The target was histidyl-tRNA synthetase from a Bacteroidota bacterium.

Target sequence: MKYTRIPSDELEKLEDEFVNFLVVNGITADDWVAIKENEPMNAAEIVDQFSDVVWESILRKTKYLNKIEDQSAYYFKCDLEKIFLIKIDKREEGAEQLSTSKEYHTIRELELFEMIQNGCTISEGEEFEKLNLA

Starting minibinder sequence: SMSFEEFKKAIEEALKIKDPKERFYAVIRAMKGFVPETLEELEEVLKILNKVKEEAKKNFKGFLLLRFLQLANLFEDLEERGKYLEEKEKQ

Predicted complex (target, then binder):
């Protein structure tokens, strides 16, 4: 699996999406109940496959990430080929702003996944774009 | 698919839910059950969805994966619907 498994309590909130995934893969709701009860390793594999579909969809739609720390704020713009950073360092006399960019080290979606797992959050880029215009 | 009046009633009921997570998903369920037939209906749907988005952003303090995905999917669907309705009404 490429990413992480969706916890079962969150899977319940994706019921419609999961049922549709099962149907597209030829699994009825009754089939799923039986698989869960009788084939726990197959059930786990199905959840893993669905989890990767969900993550891929989220990551492909992710355009901005933020990371807010006690002394620093990081605002990322996640373009197709490059990622742009605006970093704000909190200082006694005022905020210091630094800007840089890089190409993705690995596949874009995997790199964004790692960033999220390491404390980044998805945003709509309000902070990045405001700072970029200034 | 429900009618616009049924949709409005479903939204009113969803907005009465006290728990913010349950309220969000109740609104999403109503949105999935309604297909706007006019640009006026689409504008009402988008107005409600934008308010729900702004509330969700305030309450999240960052990332809630599933809420982002649900909102992104709905906005994409409504954008495609809007293009269809615009072309249909201009013909």
């Amino acid at each position: 699996m490429k990413y992480t498994r969706i916890p079962s309590d969150e899977l319940e909130k994706l019921e419609d999406e999961f049922v549709n995934f099962l149907v597209v893969n030829g699994i009825t709701a009754d089939d799923w109940v039986a698989i869960k009860e009788n084939e726990p390793m197959n059930a786990a594999e199905i959840v893993d496959q669905f989890s990767d579909v969900v993550w891929e969809s989220i990551l492909r739609k992710t355009k901005y990430l933020n990371k807010i720390e006690d002394q620093s704020a990081y605002y990322f713009k996640c373009d197709l080929e490059k990622i742009f950073l605006i970093k704000i360092d909190k200082r006694e006399e005022g905020a210091e702003q630094l800007s840089t960019s890089k190409e993705y080290h690995t596949i874009r979606e995997l790199e964004l996944f790692e960033m999220i797992q390491n404390g980044c959050t998805i945003s709509e880029g309000e902070e990045f774009e405001k700072l970029n215009l200034a | 698919s429900m009618s616009f009046e049924e949709f409005k009633k479903a939204i009113e009921e969803a907005l009465k839910i006290k728990d913010p997570k349950e309220r969000f998903y109740a609104v999403i369920r109503a949105m999935k059950g309604f297909v706007p037939e006019t640009l006026e209906e689409l504008e009402e749907v988008l107005k409600i969805l934008n308010k729900v988005k702004e509330e969700a952003k305030k309450n999240f303090k960052g990332f809630l994966l599933l809420r982002f995905l649900q909102l992104a999917n709905l906005f994409e669907d409504l954008e495609e619907r809007g293009k269809y309705l615009e072309e249909k009404e201009k013909q």

All structures and binding effects described here were computed, and would need experiments to confirm them.

The first mutant carried L69E, which put a negative charge in place of a leucine on binder helix 4. The starting design had no reliable placement on the target, so the leucine's partners were unknown. The change was predicted to destabilize binding, and the starting design remained the baseline. The mutant could not be placed either, leaving no contacts to explain the loss.

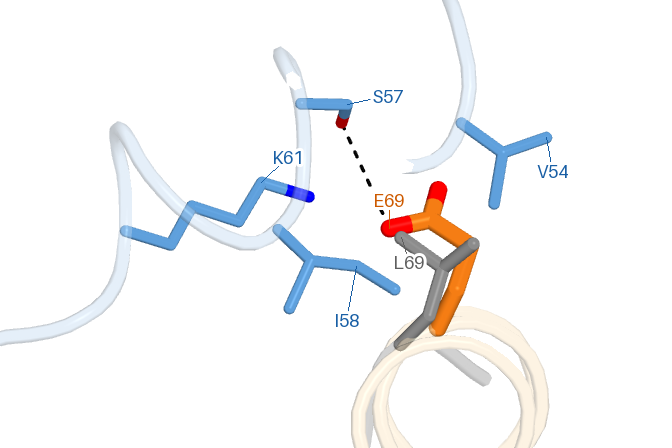
L69E is shown with target V54, S57, I58 and K61, with the old side chain gray, the new one orange and target residues blue. Here and below, any dashes link polar atoms that lie close in one sampled model; a bond that most other predictions lack is treated as absent in the text.

F63Y+L66F added a hydroxyl to a binder loop residue and an aromatic ring to helix 4, at positions whose contacts were still unknown. This mutant was a stronger predicted binder and became the baseline. It took up a defined position, with binder F66 against target I6, P7, E10, V54, W55 and I58, while Y63 made no consistent contact. A broad ring on this mostly nonpolar patch plausibly anchored the complex, although neither change was tested alone.

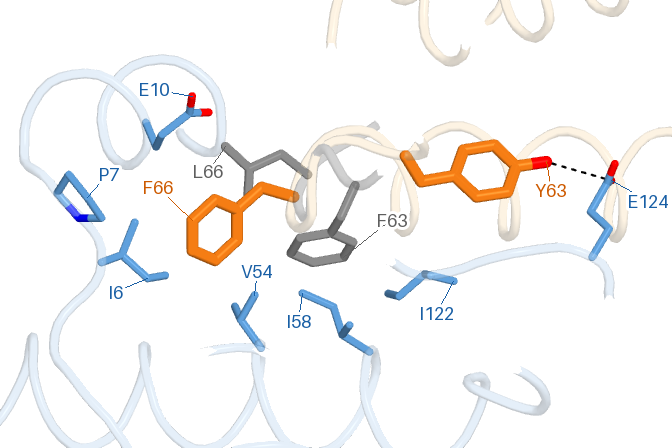
F63Y+L66F is shown with target I6, P7, E10, V54, I58, I122 and E124.

G62L+F68E altered a loop glycine that had no regular partner and a helix 4 phenylalanine that lay against target I58, K61 and I122. Given these changes, the binder was expected to bind far worse, and both were dropped. No reliable complex emerged. A carboxylate would be a poor substitute for a ring between isoleucines, but the loop may also have needed the flexibility of glycine.

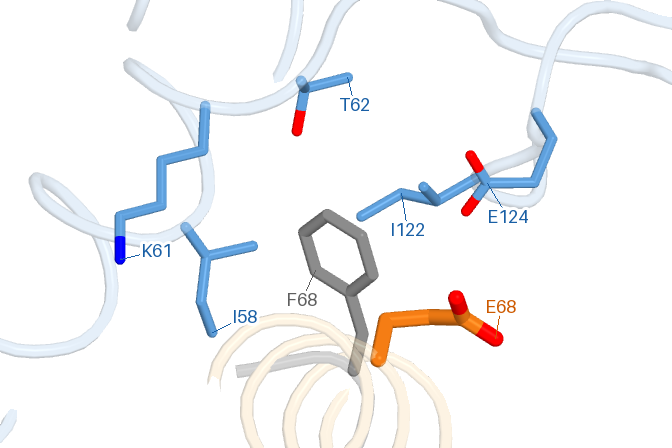
F68E is shown with target I58, K61, T62, I122 and E124.

K21Y replaced a lysine on binder helix 2 that formed salt bridges with target D9 and E10. Predicted binding was on par with that of the baseline, which kept its lysine. The tyrosine hydrogen-bonded to the backbone of target D9 and rested against K13, while binder R29 came near the like charge of that same lysine. The new interactions may have roughly repaid the lost ones, since exposed salt bridges often contribute little in water.

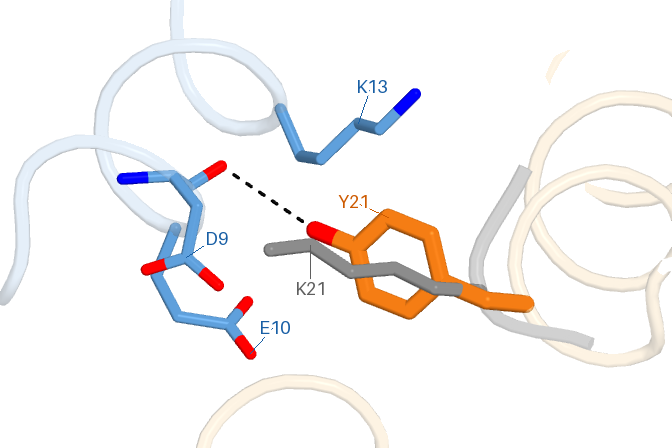
K21Y is shown with target D9, E10 and K13.

E76L exchanged a helix 4 glutamate, salt-bridged to target K61, for a branched hydrocarbon. The computed verdict was a large destabilization of binding, and the baseline stood. The binder no longer had a dependable position on the target. Leucine cannot pair with a lysine's charge, so the result suggested that this particular bridge helped to align the helix.

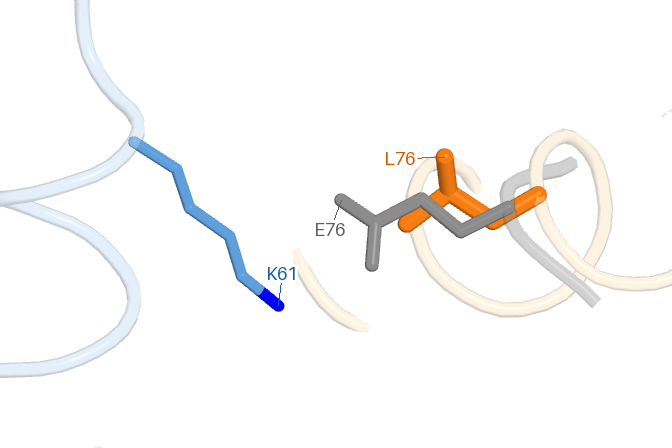
E76L is shown with target K61.

Y25L+Y63K replaced two binder tyrosines. Y25, on helix 2, hydrogen-bonded to target E10 and leaned on K13, whereas Y63 in the loop had no lasting contact. The mutant was modelled as a far weaker binder than the baseline and was set aside. Its placement was uncertain. Leucine lacks the hydroxyl and flat face that suited the target's glutamate and lysine, though the new charge in the loop could also have been responsible.

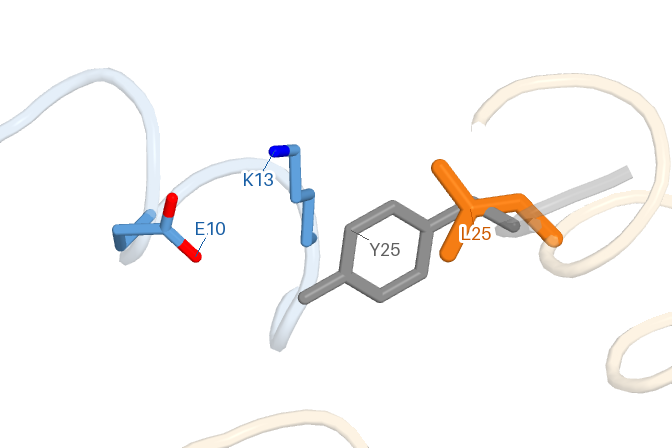
Y25L is shown with target E10 and K13.

A72L enlarged a helix 4 alanine that only grazed target K61. With leucine there, the binder was expected to bind worse, so alanine was retained. The model gave no trustworthy arrangement of the two proteins. A light contact need not mean spare room, and the larger side chain may have crowded the target lysine or neighbouring binder residues.

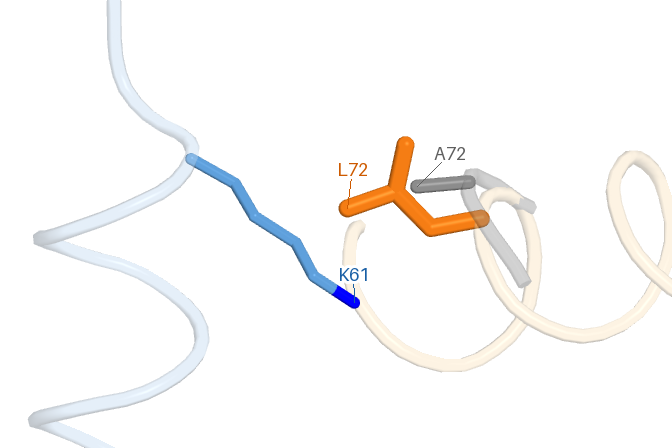
A72L is shown with target K61.

Q70A trimmed a helix 4 glutamine that hydrogen-bonded to target E17. The computed binding of this mutant was weaker than that of the baseline, and the change was not kept. No bound position could be assigned with confidence. Because alanine generally suits a helix, the missing amide interaction was a likelier cause than damage to the fold.

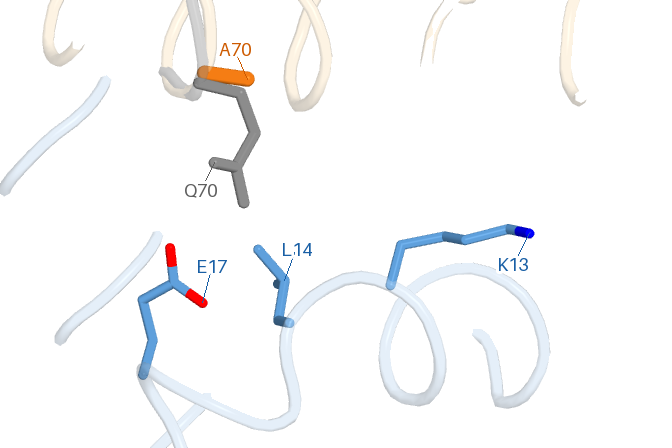
Q70A is shown with target K13, L14 and E17.

L69S put a small polar residue on helix 4 where, in this baseline, leucine touched target I58 and K61. The change was predicted to be strongly destabilizing for binding and was discarded. The complex became poorly defined. Serine was probably too short and too hydrophilic to cover the isoleucine and the hydrocarbon stem of the lysine.

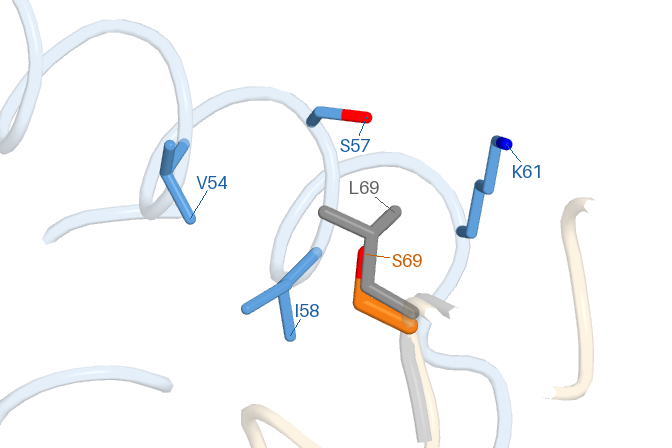
L69S is shown with target V54, S57, I58 and K61.

E76M returned to the binder glutamate that paired with target K61, this time with a flexible, unbranched side chain. As a variant of the baseline it was a weaker predicted binder, and glutamate stayed. The mutant had no reliable placement. Methionine cost less than leucine had, but the losses with both uncharged residues pointed to a need for the negative charge.

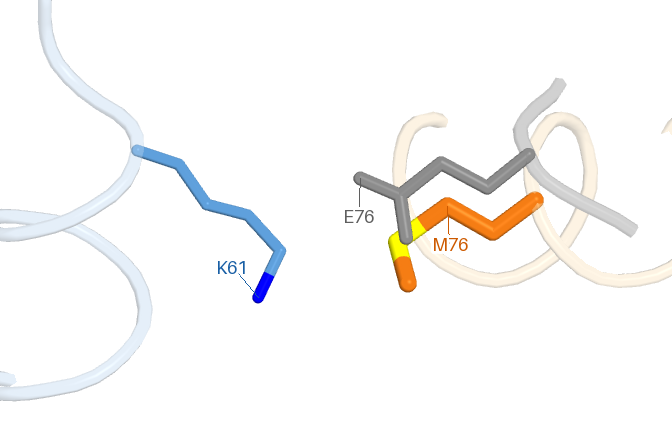
E76M is shown with target K61.

Y25W+Y63V enlarged the helix 2 ring that met target E10 and K13, and put valine at a loop position without a steady partner. Given this pair, the binder was expected to bind worse, and the baseline was unchanged. Its contacts could not be established. Tryptophan keeps an aromatic face but places its hydrogen-bond donor differently, which may have suited target E10 less well. As before, a change at binder position 63 prevented a firm attribution.

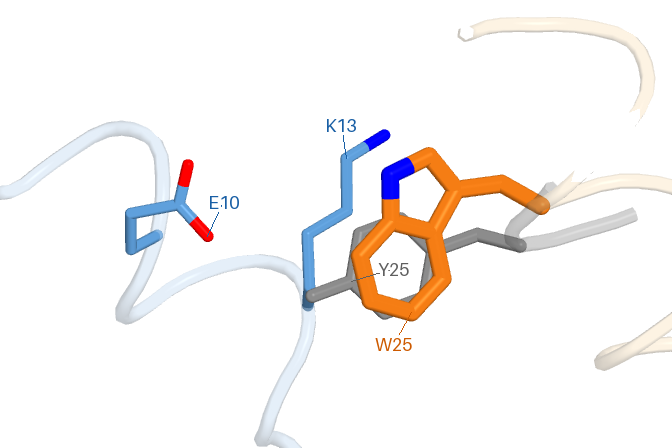
Y25W is shown with target E10 and K13.

L69Y substituted a large aromatic residue for the helix 4 leucine lying against target I58 and K61. Here the predicted binding was far stronger, and the mutant became the baseline, retaining F63Y+L66F. The tyrosine spread across target L14, E17, V54, S57 and I58. Elsewhere, binder K21 lost its bridges to target D9 and E10, binder Y25 lost its hydrogen bond to E10, and binder R67 pressed against target K13 despite their like charges. The wider surface covered by the ring apparently outweighed these costs.

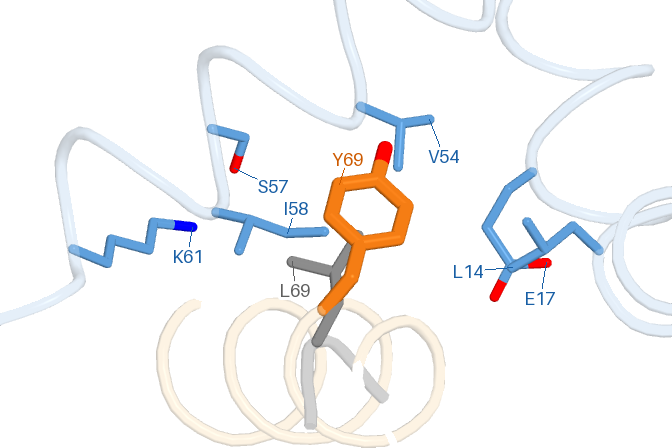
L69Y is shown with target L14, E17, V54, S57, I58 and K61.

F68Y+Y69H made adjacent rings on helix 4 more polar. Binder F68 had touched target I58, K61 and I122, and Y69 had covered target L14, E17, V54, S57 and I58. The computed effect on binding was severely destabilizing, and neither change was kept. Y68 reached only target I122, H69 reached only V54 and I58, and binder Q70 lost its hydrogen bond to target E17. Reduced packing at both positions was the likely cause, and relief of a repulsion between binder E54 and target E126 did not make up for it.

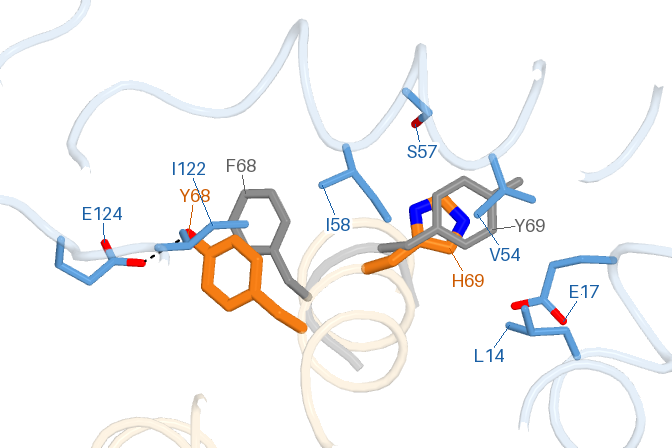
F68Y+Y69H is shown with target L14, E17, V54, S57, I58, I122 and E124.

N73H introduced an imidazole where a helix 4 asparagine lightly brushed target E17 and K61. The mutant was a weaker binder in the prediction and did not displace the baseline. Histidine found no consistent partner, and binder R67 lost both its packing and its like-charge encounter with target K13. The ring may have fitted less well than the compact amide, but these small shifts did not clearly explain the result.

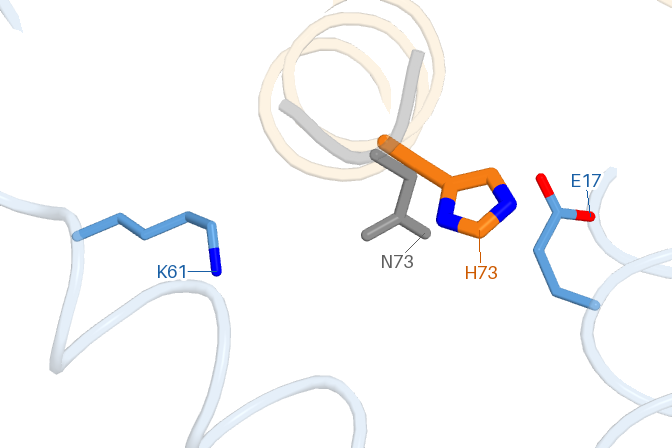
N73H is shown with target E17 and K61.

Q70K+E76K placed two lysines on helix 4. Binder Q70 had hydrogen-bonded to target E17 and the backbone of K13 while touching L14 and E17, and binder E76 had paired with target K61. With both changes, the binder was expected to bind far worse, and they were rejected. No convincing complex remained. Charge reversal opposite target K61 probably turned attraction into repulsion, and lysine near target K13 may have added to it, but their shares could not be separated.

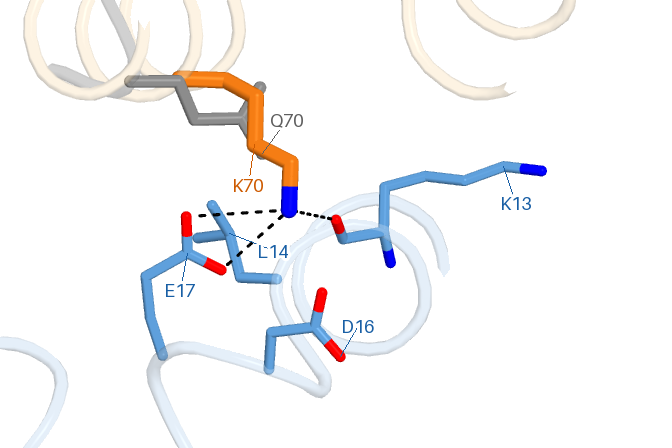
Q70K is shown with target K13, L14, D16 and E17.

F66V shrank the helix 4 residue then surrounded by target I6, P7, E10, L14, V54 and I58. This mutant's modelled binding was far weaker than that of the baseline, so phenylalanine remained. The binder lost its defined position. Valine has a short reach and is less at home in a helix, and this single change supported the idea that the ring served as an anchor.

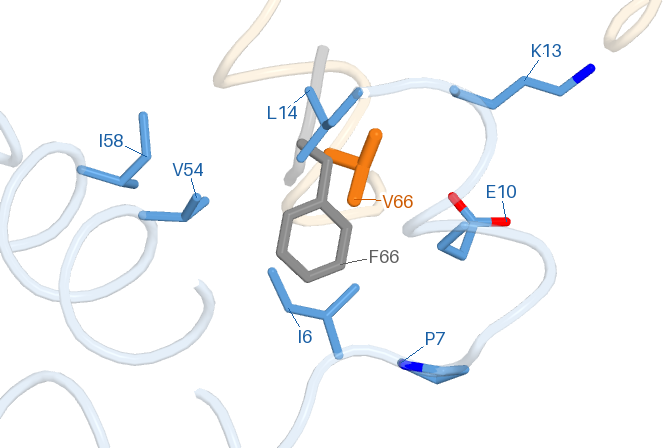
F66V is shown with target I6, P7, E10, K13, L14, V54 and I58.

L65N swapped a helix 4 leucine, which rested on target W55 and I58, for a polar residue of similar size. The change was predicted to destabilize binding and was not adopted. Asparagine kept contact with W55 alone, while binder F66 parted from target L14 and binder K57 from target E124. Binder K21 and Y25 regained bonds to target D9 and E10, respectively, and binder E54 moved clear of target E126. Those gains seemed insufficient to offset an amide on a nonpolar surface.

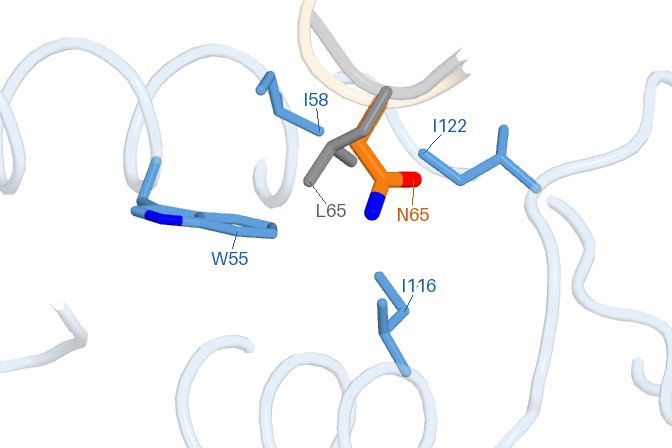
L65N is shown with target W55, I58, I116 and I122.

L65P replaced the same leucine, on target W55 and I58, with a cyclic residue. As a variant of the baseline, this was a far stronger predicted binder, and it was carried forward. Proline kept both contacts and added target I116. Binder K21 again bridged to target D9 and E10, and binder Y25 bonded to E10, although binder K32, K57 and F66 lost contacts with target D16, E124 and L14, respectively. Proline disrupts the middle of a helix but is often welcome near its start, where it may have stiffened the backbone while keeping the contact nonpolar.

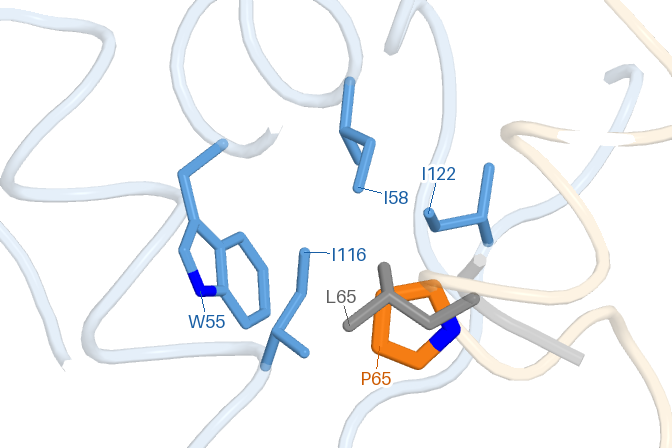
L65P is shown with target W55, I58, I116 and I122.

F66L+F68Y removed the binder ring that sat on target I6, P7, E10, V54, W55 and I58, and added a hydroxyl to the one on target I58, K61 and I122. Given these changes, the binder was expected to bind far worse, and the baseline held. L66 touched only target I6 and E10. Y68 stayed on target K61 and I122 and gained a hydrogen bond to the K61 backbone, while the binder's own K61 lost its backbone hydrogen bond with target T121. Both altered residues had left target I58, suggesting that the new polar bond could not repay the lost nonpolar packing.

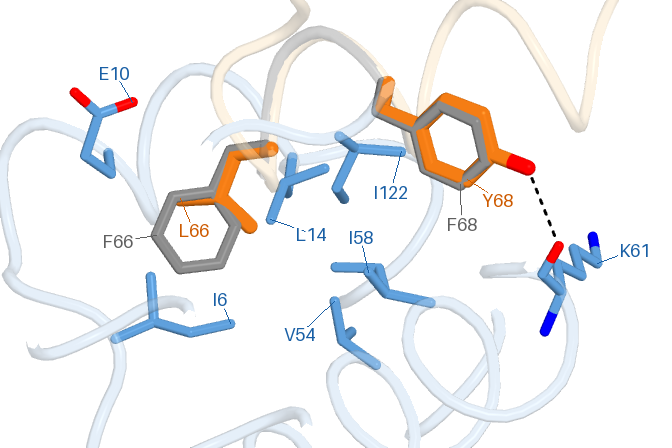
F66L+F68Y is shown with target I6, E10, L14, V54, I58, K61 and I122.

The best design overall was the starting binder with F63Y+L65P+L66F+L69Y. It was predicted to bind far better than the start, through a confidently modelled interface.

Final sequence: SMSFEEFKKAIEEALKIKDPKERFYAVIRAMKGFVPETLEELEEVLKILNKVKEEAKKNFKGYLPFRFYQLANLFEDLEERGKYLEEKEKQ

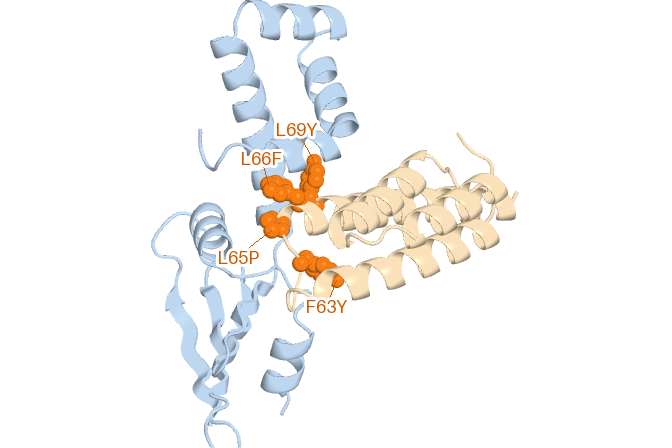
The whole final complex is shown with the target pale blue, the binder pale orange and the side chains that differ from the start as orange spheres.

The predictions favored a binder whose helix 4 covered the nonpolar surface around target V54, W55 and I58. That called for proline at binder position 65, phenylalanines at 66 and 68, and tyrosine at 69, all of which touched target I58 in the final complex. Further along the helix, the preferred residues were a glutamine at 70 bonded to the backbone of target K13, a small alanine at 72, and an asparagine at 73 and a glutamate at 76 that both engaged target K61.

Around this core, binder Y25 bonded to target E10, and binder Y63 ultimately made hydrogen bonds and packing contacts with target I122 and E124, though neither tyrosine was tested alone. Binder lysines 21, 32, 53 and 57 met acidic target residues, and position 21 accepted tyrosine with little predicted effect. The predictions disfavored smaller side chains at 66, small or charged ones at 69, a polar amide at 65, added bulk at 72 or 73, and loss of the amide at 70 or the negative charge at 76. More polar residues at 68 also fared poorly, although they were tried only alongside other changes.